Mutating a nanobody against a winged helix-turn-helix regulator

The target was a winged helix-turn-helix transcriptional regulator from Actinomycetota, or possibly one domain of it. The site lay mostly on helices and mixed nonpolar side chains with charged ones. The binder was a nanobody of 116 residues.

Target sequence: MTDDALERVGTALADPTRRRILLVLLDRGAYPAELADALGAGRTNISNHLACLRGCGLVRATREGRQVRYELSSPRLAHALADLIDLELEVEQHHNDLDGRG

Starting nanobody: EVKLVESGGGLVQPGGSLRLSCAASGSSRIPLNMGWYRQTPGKQRDLVADILLLDITKYGDSVKGRFTISRDNTKNTVYLQMNSLKPEDTAVYYCYGKRGKYEEYWGQGTQVTVSS

All structures and binding outcomes described here came from computation, and none was measured. Residues are numbered sequentially along each chain, without an antibody numbering scheme.

All three binding loops of the starting nanobody met the target. CDR1 reached target Asp27 and the helix carrying Ala82, Asp83 and Ile85. CDR2 lay mainly against target Arg20, Leu23, Asp27, Arg28 and Ala38, while CDR3 spanned from target Leu26 and Asp27 to the stretch between Glu71 and Asp86. Each round began from the best design so far, called the baseline, and was compared with it.

In round 1, binder Asp50 to Glu, in CDR2, was predicted to weaken binding. The aspartate had formed a salt bridge with target Arg28 while lying near the like charge of target Asp27. Glutamate carries the same charge on a longer side chain, but the mutant could not be placed on the target with confidence, so its contacts offered no explanation. The baseline stood.

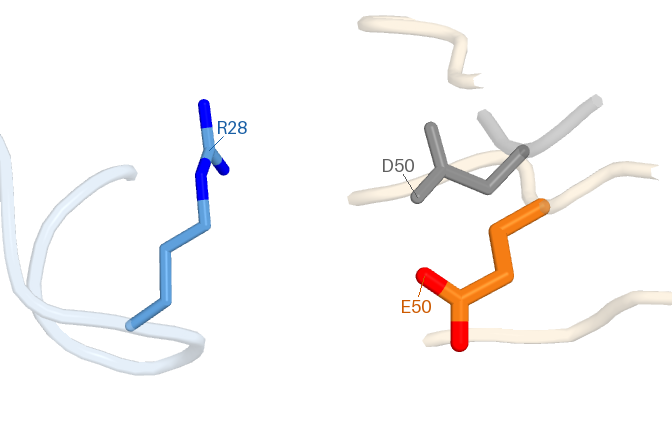
Binder Asp50 to Glu beside target Arg28, with the old side chain gray, the new one orange and the target's residues blue. These views use one predicted model apiece and draw its polar contacts as dashes; the description keeps to bonds found in a majority of the models.

Round 2 changed binder Gly100 to Asn, in CDR3, and was expected to enhance affinity. Glycine had only grazed target Leu26 and Asp27. Asparagine rested against target Leu26 and Ala78 and hydrogen-bonded to His79, while binder Arg99 gained contact with target Ala82. A modest polar side chain apparently filled unused space and found a partner there. The mutation was carried forward.

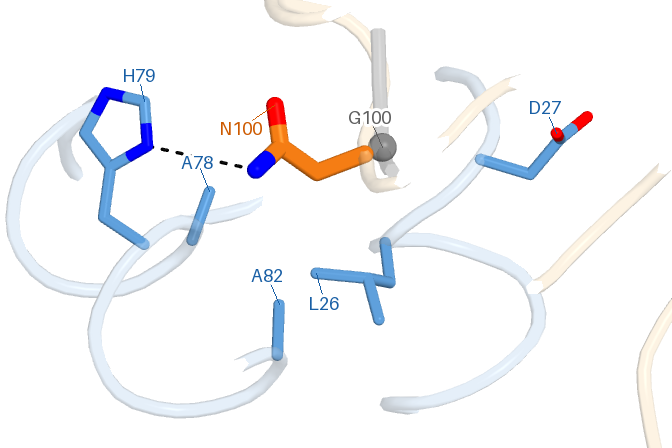
Binder Gly100 to Asn among target Leu26, Asp27, Ala78, His79 and Ala82.

In round 3, binder Arg99 to Ile left predicted affinity about the same. This CDR3 arginine had formed salt bridges with target Asp83 and Asp86 and a hydrogen bond to the backbone of Ala82, whereas isoleucine made no lasting contact. The nanobody shifted, moving its Leu32 from target Ala82 and Ile85 to Leu26 and Asp27, which may have compensated. The mutation was not kept.

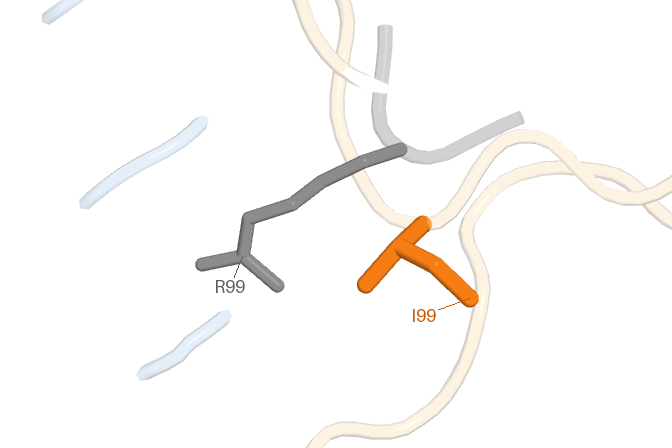
Binder Arg99 to Ile, with the old binder laid onto the new pose.

Binder Asn33 to Leu, in round 4, was expected to reduce affinity. The CDR1 asparagine had hydrogen-bonded to target Asp27, which the similarly sized but nonpolar leucine side chain cannot do. Loss of that bond was a plausible cause, although no reliable arrangement of the complex emerged to check it against. Asparagine stayed.

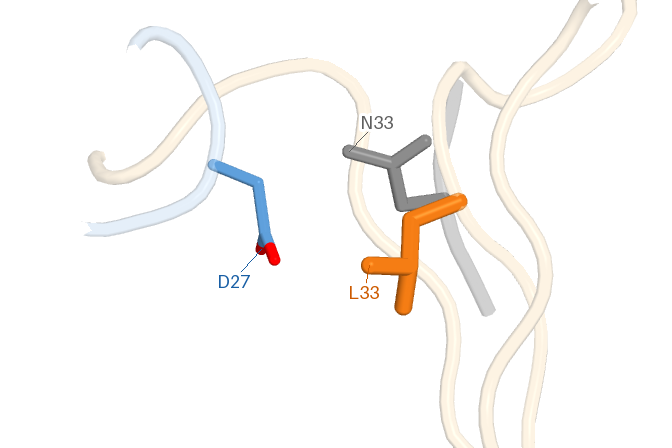
Binder Asn33 to Leu beside target Asp27.

Round 5 took binder Asn100 to Tyr, and the mutant was predicted to bind more weakly. Tyrosine still touched target Leu26 and hydrogen-bonded to His79, and it also reached Ala82. However, binder Tyr102 lost target Ala78, and binder Glu103 lost its hydrogen bond and packing with target His79. The large ring seemed to make its contacts at its neighbors' expense, and it was rejected.

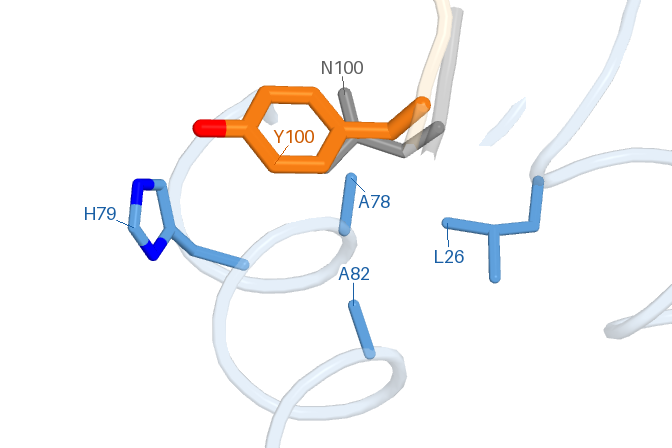
Binder Asn100 to Tyr among target Leu26, Ala78, His79 and Ala82.

In round 6, binder Leu32 to Thr, in CDR1, made little difference to expected affinity. Leucine had lain against target Ala82 and Ile85. The smaller threonine kept Ile85 and exchanged Ala82 for target Leu23 and Leu26, suggesting that this nonpolar surface could be met in more than one way. The baseline retained leucine.

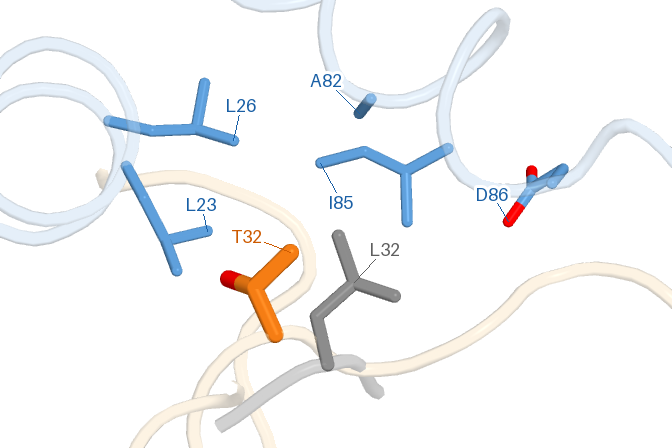
Binder Leu32 to Thr with target Leu23, Leu26, Ala82, Ile85 and Asp86.

With binder Lys101 to Pro, in round 7, the nanobody was predicted to bind more tightly. Lysine had made a backbone-to-backbone hydrogen bond with target Leu26 and a salt bridge with Glu71, but it also lay near the positive target Arg69. Proline simply nestled against Leu26. Elsewhere, binder Asn33 and Lys98 gained packing against target Asp27, and binder Ile56 against target Ala38, although binder Leu53 left target Ile85. Proline restricts the backbone, so it may have steadied CDR3 in a useful shape while removing a repulsion. It joined the baseline.

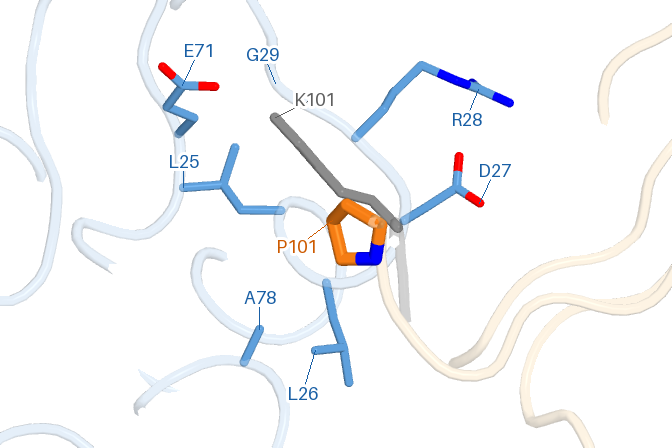
Binder Lys101 to Pro near target Leu26, Asp27, Arg28, Glu71 and Ala78.

Round 8 combined binder Ile56 to Leu with Tyr102 to His and was expected to reduce affinity greatly. Position 56, in CDR2, touched target Ala38 with either side chain. In CDR3, tyrosine had covered target Pro75 and Ala78, while the smaller, more polar histidine reached only Pro75. That loss may have mattered, but neither mutation was tested alone. Both were discarded.

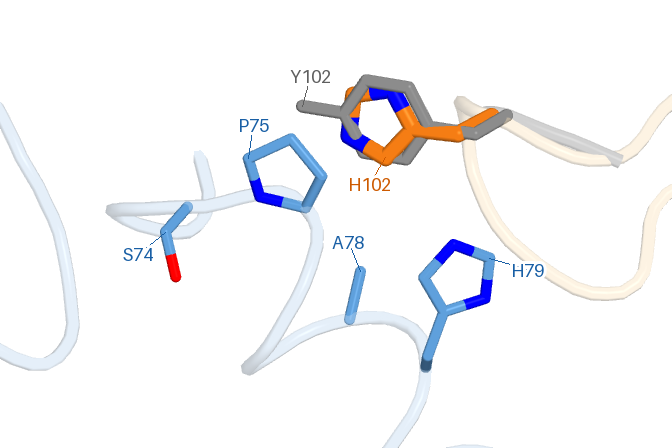
Binder Tyr102 to His beside target Ser74, Pro75, Ala78 and His79.

Round 9 paired binder Ile30 to Arg with Asp50 to Glu and was expected to enhance affinity. The CDR1 isoleucine had lacked a stable partner, whereas arginine formed a salt bridge with target Asp86. Glu50, like the aspartate before it, paired with target Arg28 and lay near Asp27. The new salt bridge was an attractive explanation, especially after round 1, but Arg30 was never tested alone and the baseline had since changed. The gain belonged to the pair, and both were carried forward.

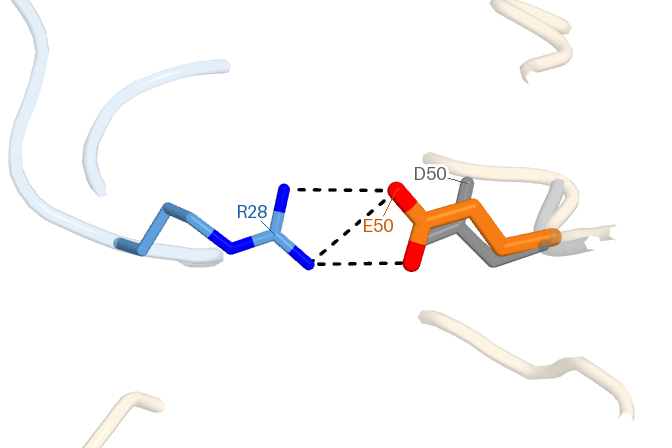
Binder Asp50 to Glu next to target Arg28.

In round 10, binder Leu54 to Ile, in CDR2, gave weaker predicted binding. Leucine had contacted target Arg20 and Leu23. Isoleucine kept only Leu23, and the adjacent binder Leu53 lost its own contact with that residue. The two side chains are equally large but branch at different points, so shape was the likely issue. Leucine remained.

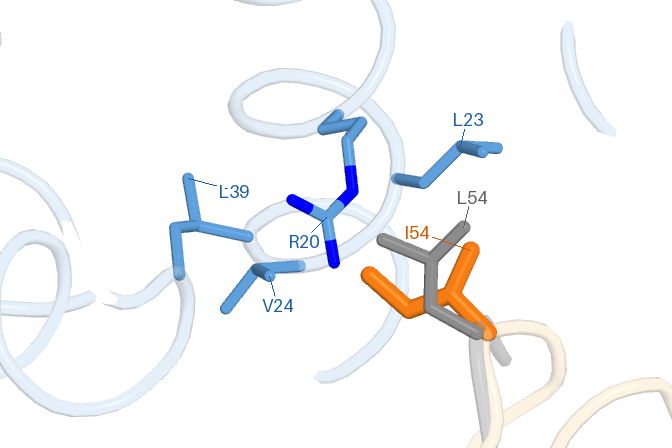
Binder Leu54 to Ile among target Arg20, Leu23, Val24 and Leu39.

Round 11 applied binder Asn33 to Leu to the current baseline, and the mutant was predicted to bind far more weakly. Asparagine had both packed against target Asp27 and hydrogen-bonded to it, while leucine scarcely reached it. CDR2 contacts also rearranged, giving up packing with target Arg20, Asp27 and Ala38 for Val24 and Leu39. Together with round 4, this suggested that the target carboxylate needed a polar partner here. The mutation was dropped.

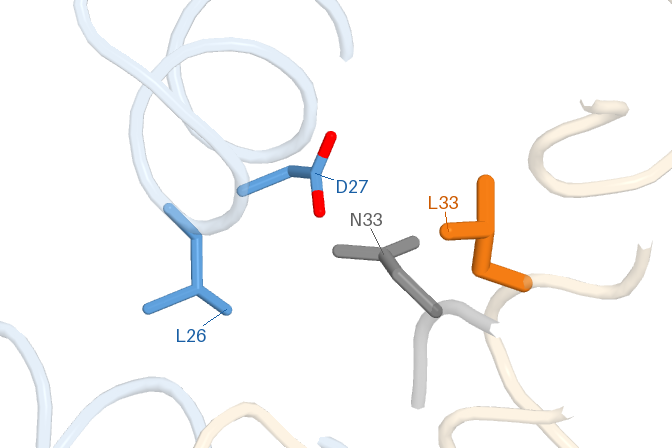
Binder Asn33 to Leu with target Leu26 and Asp27.

Round 12 revisited binder Asn100 to Tyr, which was expected to reduce affinity sharply. This time tyrosine touched only target Ala78, losing the contact with Leu26 and the hydrogen bond to His79. As in round 5, binder Tyr102 parted from target Ala78 and binder Glu103 from target His79. The repeated disturbance suggested that the ring was too bulky for this position, and asparagine was retained.

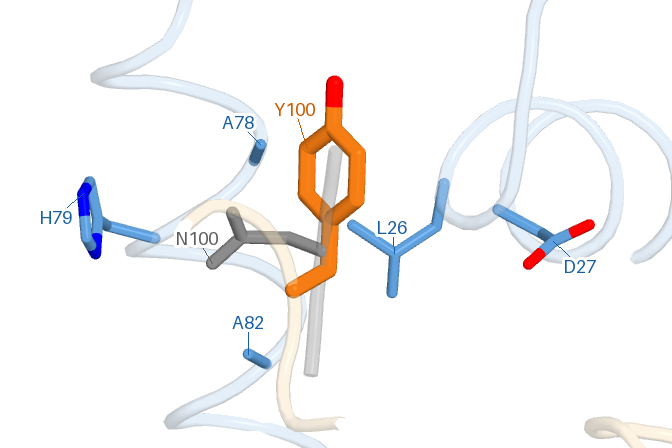
Binder Asn100 to Tyr with target Leu26, Asp27, Ala78, His79 and Ala82.

Binder Leu52 to Arg, in round 13, led to much weaker predicted binding. The CDR2 leucine had rested against target Asp27. Arginine kept that contact and added a salt bridge, but it also brought positive charge near target Arg28, and binder Ile56 lost target Ala38. With opposite charges adjacent on the target, the cost of approaching one may have outweighed the attraction to the other. The baseline was unchanged.

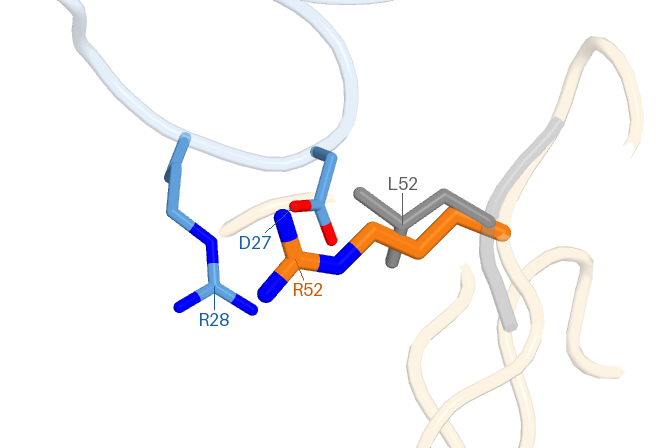
Binder Leu52 to Arg beside target Asp27 and Arg28.

In round 14, binder Arg99 to Tyr was expected to reduce affinity greatly. Tyrosine held none of the arginine's contacts with target Ala82, Asp83 and Asp86. The nanobody shifted, and its Arg29 and Arg30 also lost their salt bridges to Asp83 and Asp86, respectively. On this baseline, Arg99 appeared to hold the binder against the acidic helix, and it stayed.

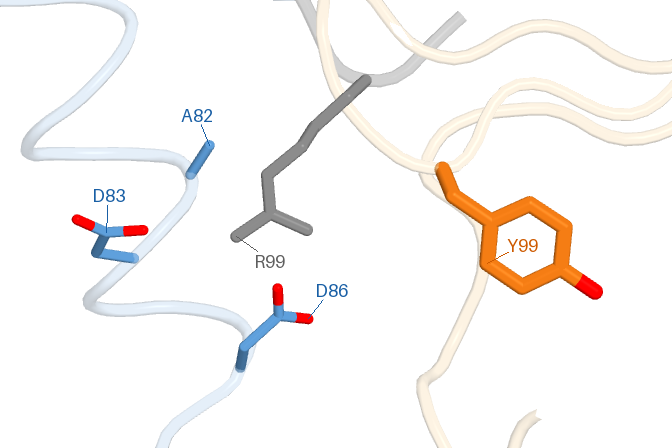
Binder Arg99 to Tyr near target Ala82, Asp83 and Asp86.

Round 15 combined binder Leu32 to Val with Leu54 to Ile, leaving predicted affinity essentially unchanged. Position 32 moved from target Ala82 and Ile85 to Leu23, Leu26 and Asp27, while Ile54 kept both target Arg20 and Leu23. Binder Arg29 and Arg30 lost their salt bridges, but Arg30 gained packing against target Ile85 and backbone-mediated hydrogen bonds with Ile85 and Asp86. These exchanges may have balanced out. Neither mutation was adopted.

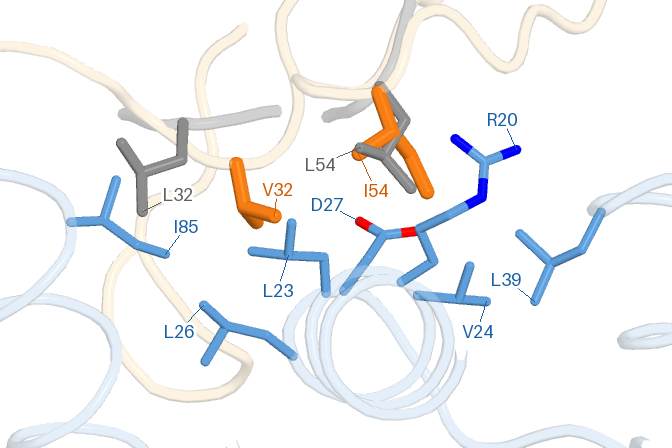
Binder Leu32 to Val and Leu54 to Ile with target Arg20, Leu23, Leu26, Asp27 and Ile85.

In round 16, binder Ser28 to Gly together with Leu54 to Ile was predicted to weaken binding. The CDR1 serine had only brushed target Asp86, and glycine made no persistent contact. Ile54 again retained target Arg20 and Leu23, while binder Leu53 moved from target Leu23 to Ile85. The outcome echoed round 10, but loss of the Arg20 contact could not explain both, and glycine may also have contributed. The cause remained unclear, and the pair was set aside.

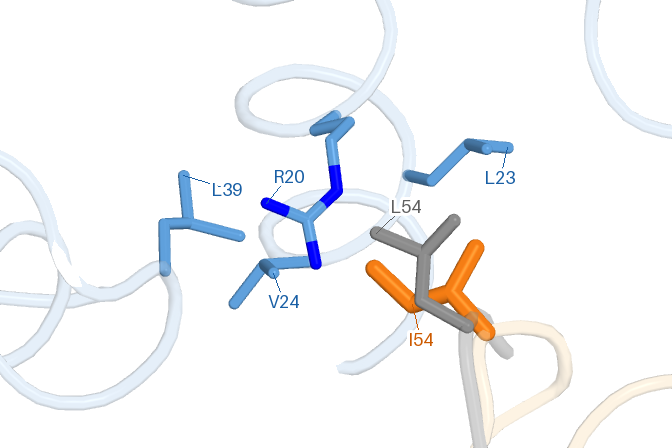
Binder Leu54 to Ile beside target Arg20, Leu23, Val24 and Leu39.

Round 17 changed binder Lys98 to His, in CDR3, and expected affinity fell. Lysine had formed a salt bridge with target Asp27 and a hydrogen bond to its backbone, despite the nearby target Arg28. Histidine, usually uncharged, kept the backbone bond but replaced the salt bridge with a hydrogen bond, and binder Asn33 lost its own bond to Asp27. A full positive charge seemed to suit this spot better, and lysine was kept.

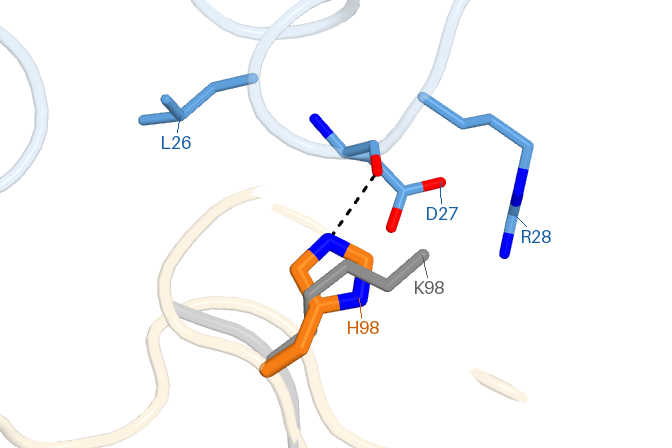
Binder Lys98 to His with target Leu26, Asp27 and Arg28.

With binder Arg99 to Met, in round 18, the nanobody was predicted to bind far more weakly. Methionine is long and flexible but uncharged, and it found no stable partner. As in round 14, the binder shifted and the salt bridges of its Arg29 and Arg30 went too. Isoleucine had been tolerated in round 3, so dependence on Arg99 apparently varied with the rest of the design, which had since gained Pro101, Arg30 and Glu50. Arginine remained.

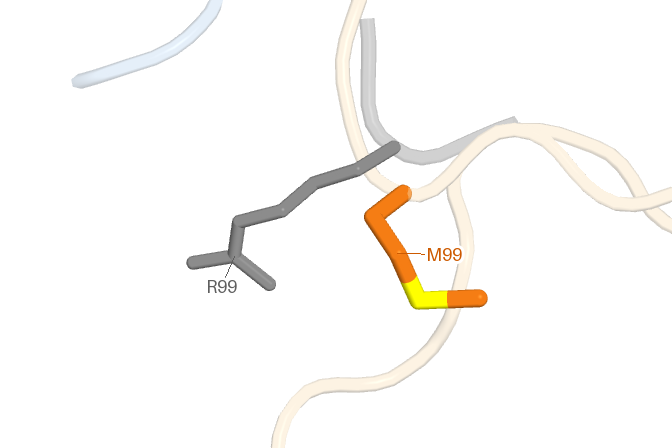
Binder Arg99 to Met, with the old binder superimposed on the new pose.

Round 19 paired binder Arg29 to Thr with Leu32 to Val, and expected affinity held about level. Threonine gave up the salt bridge with target Asp83 and only skimmed Asp86. Valine met target Leu26 and Asp27 in place of Ala82 and Ile85. Binder Arg30 traded its salt bridge for packing against target Ile85 and a hydrogen bond from its backbone to Asp86. CDR1 again seemed able to settle into a comparable arrangement, and neither mutation was kept.

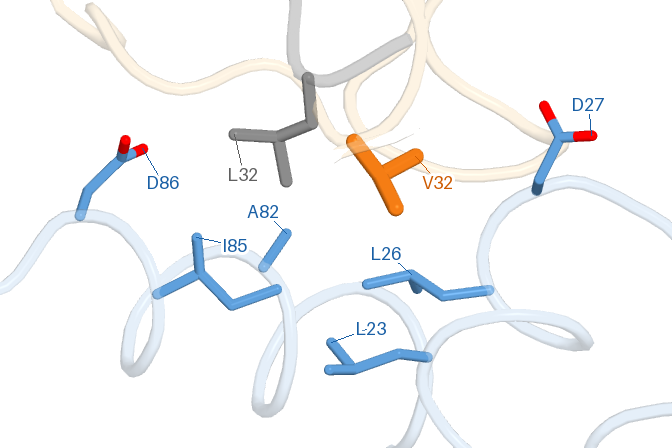
Binder Leu32 to Val among target Leu23, Leu26, Asp27, Ala82, Ile85 and Asp86.

The best design overall came from round 9 and carried Ile30 to Arg, Asp50 to Glu, Gly100 to Asn and Lys101 to Pro. It was predicted to bind far more tightly than the starting nanobody, although confidence in its modelled interface was only moderate.

Final nanobody: EVKLVESGGGLVQPGGSLRLSCAASGSSRRPLNMGWYRQTPGKQRDLVAEILLLDITKYGDSVKGRFTISRDNTKNTVYLQMNSLKPEDTAVYYCYGKRNPYEEYWGQGTQVTVSS

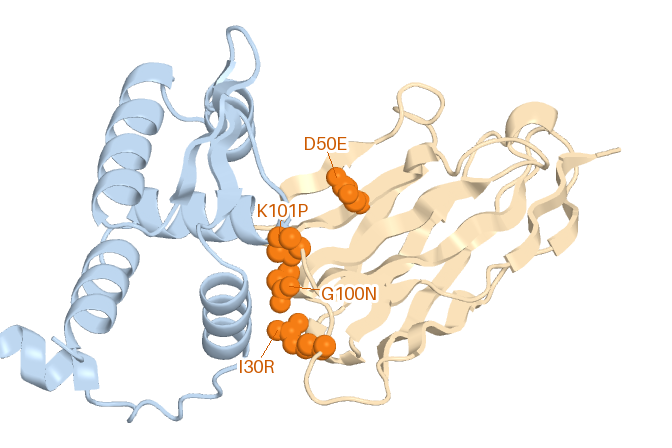
The whole final complex, with the target pale blue, the binder pale orange and the side chains that differ from the start as orange spheres.

Taken together, the predictions favored a binder that met target Asp27 with a hydrogen-bonding Asn33 and a positive Lys98, and faced target Asp83 and Asp86 with Arg99. In CDR3 they also favored a compact, polar Asn100 beside target His79 and Pro101 against target Leu26. Binder Arg30 and Glu50 were favored as a pair. Nonpolar contact came from binder Leu52, Leu54, Ile56 and Tyr102, the last two tested only together. Binder position 32 tolerated smaller side chains, and Arg29 was replaceable in the company of Val32.

The predictions disfavored leucine at binder position 33, histidine at 98, a bulky tyrosine at 100, arginine at 52 beside target Arg28 and, in most settings, isoleucine at 54. Once the four retained mutations were in place, they also strongly disfavored the uncharged replacements tried for binder Arg99.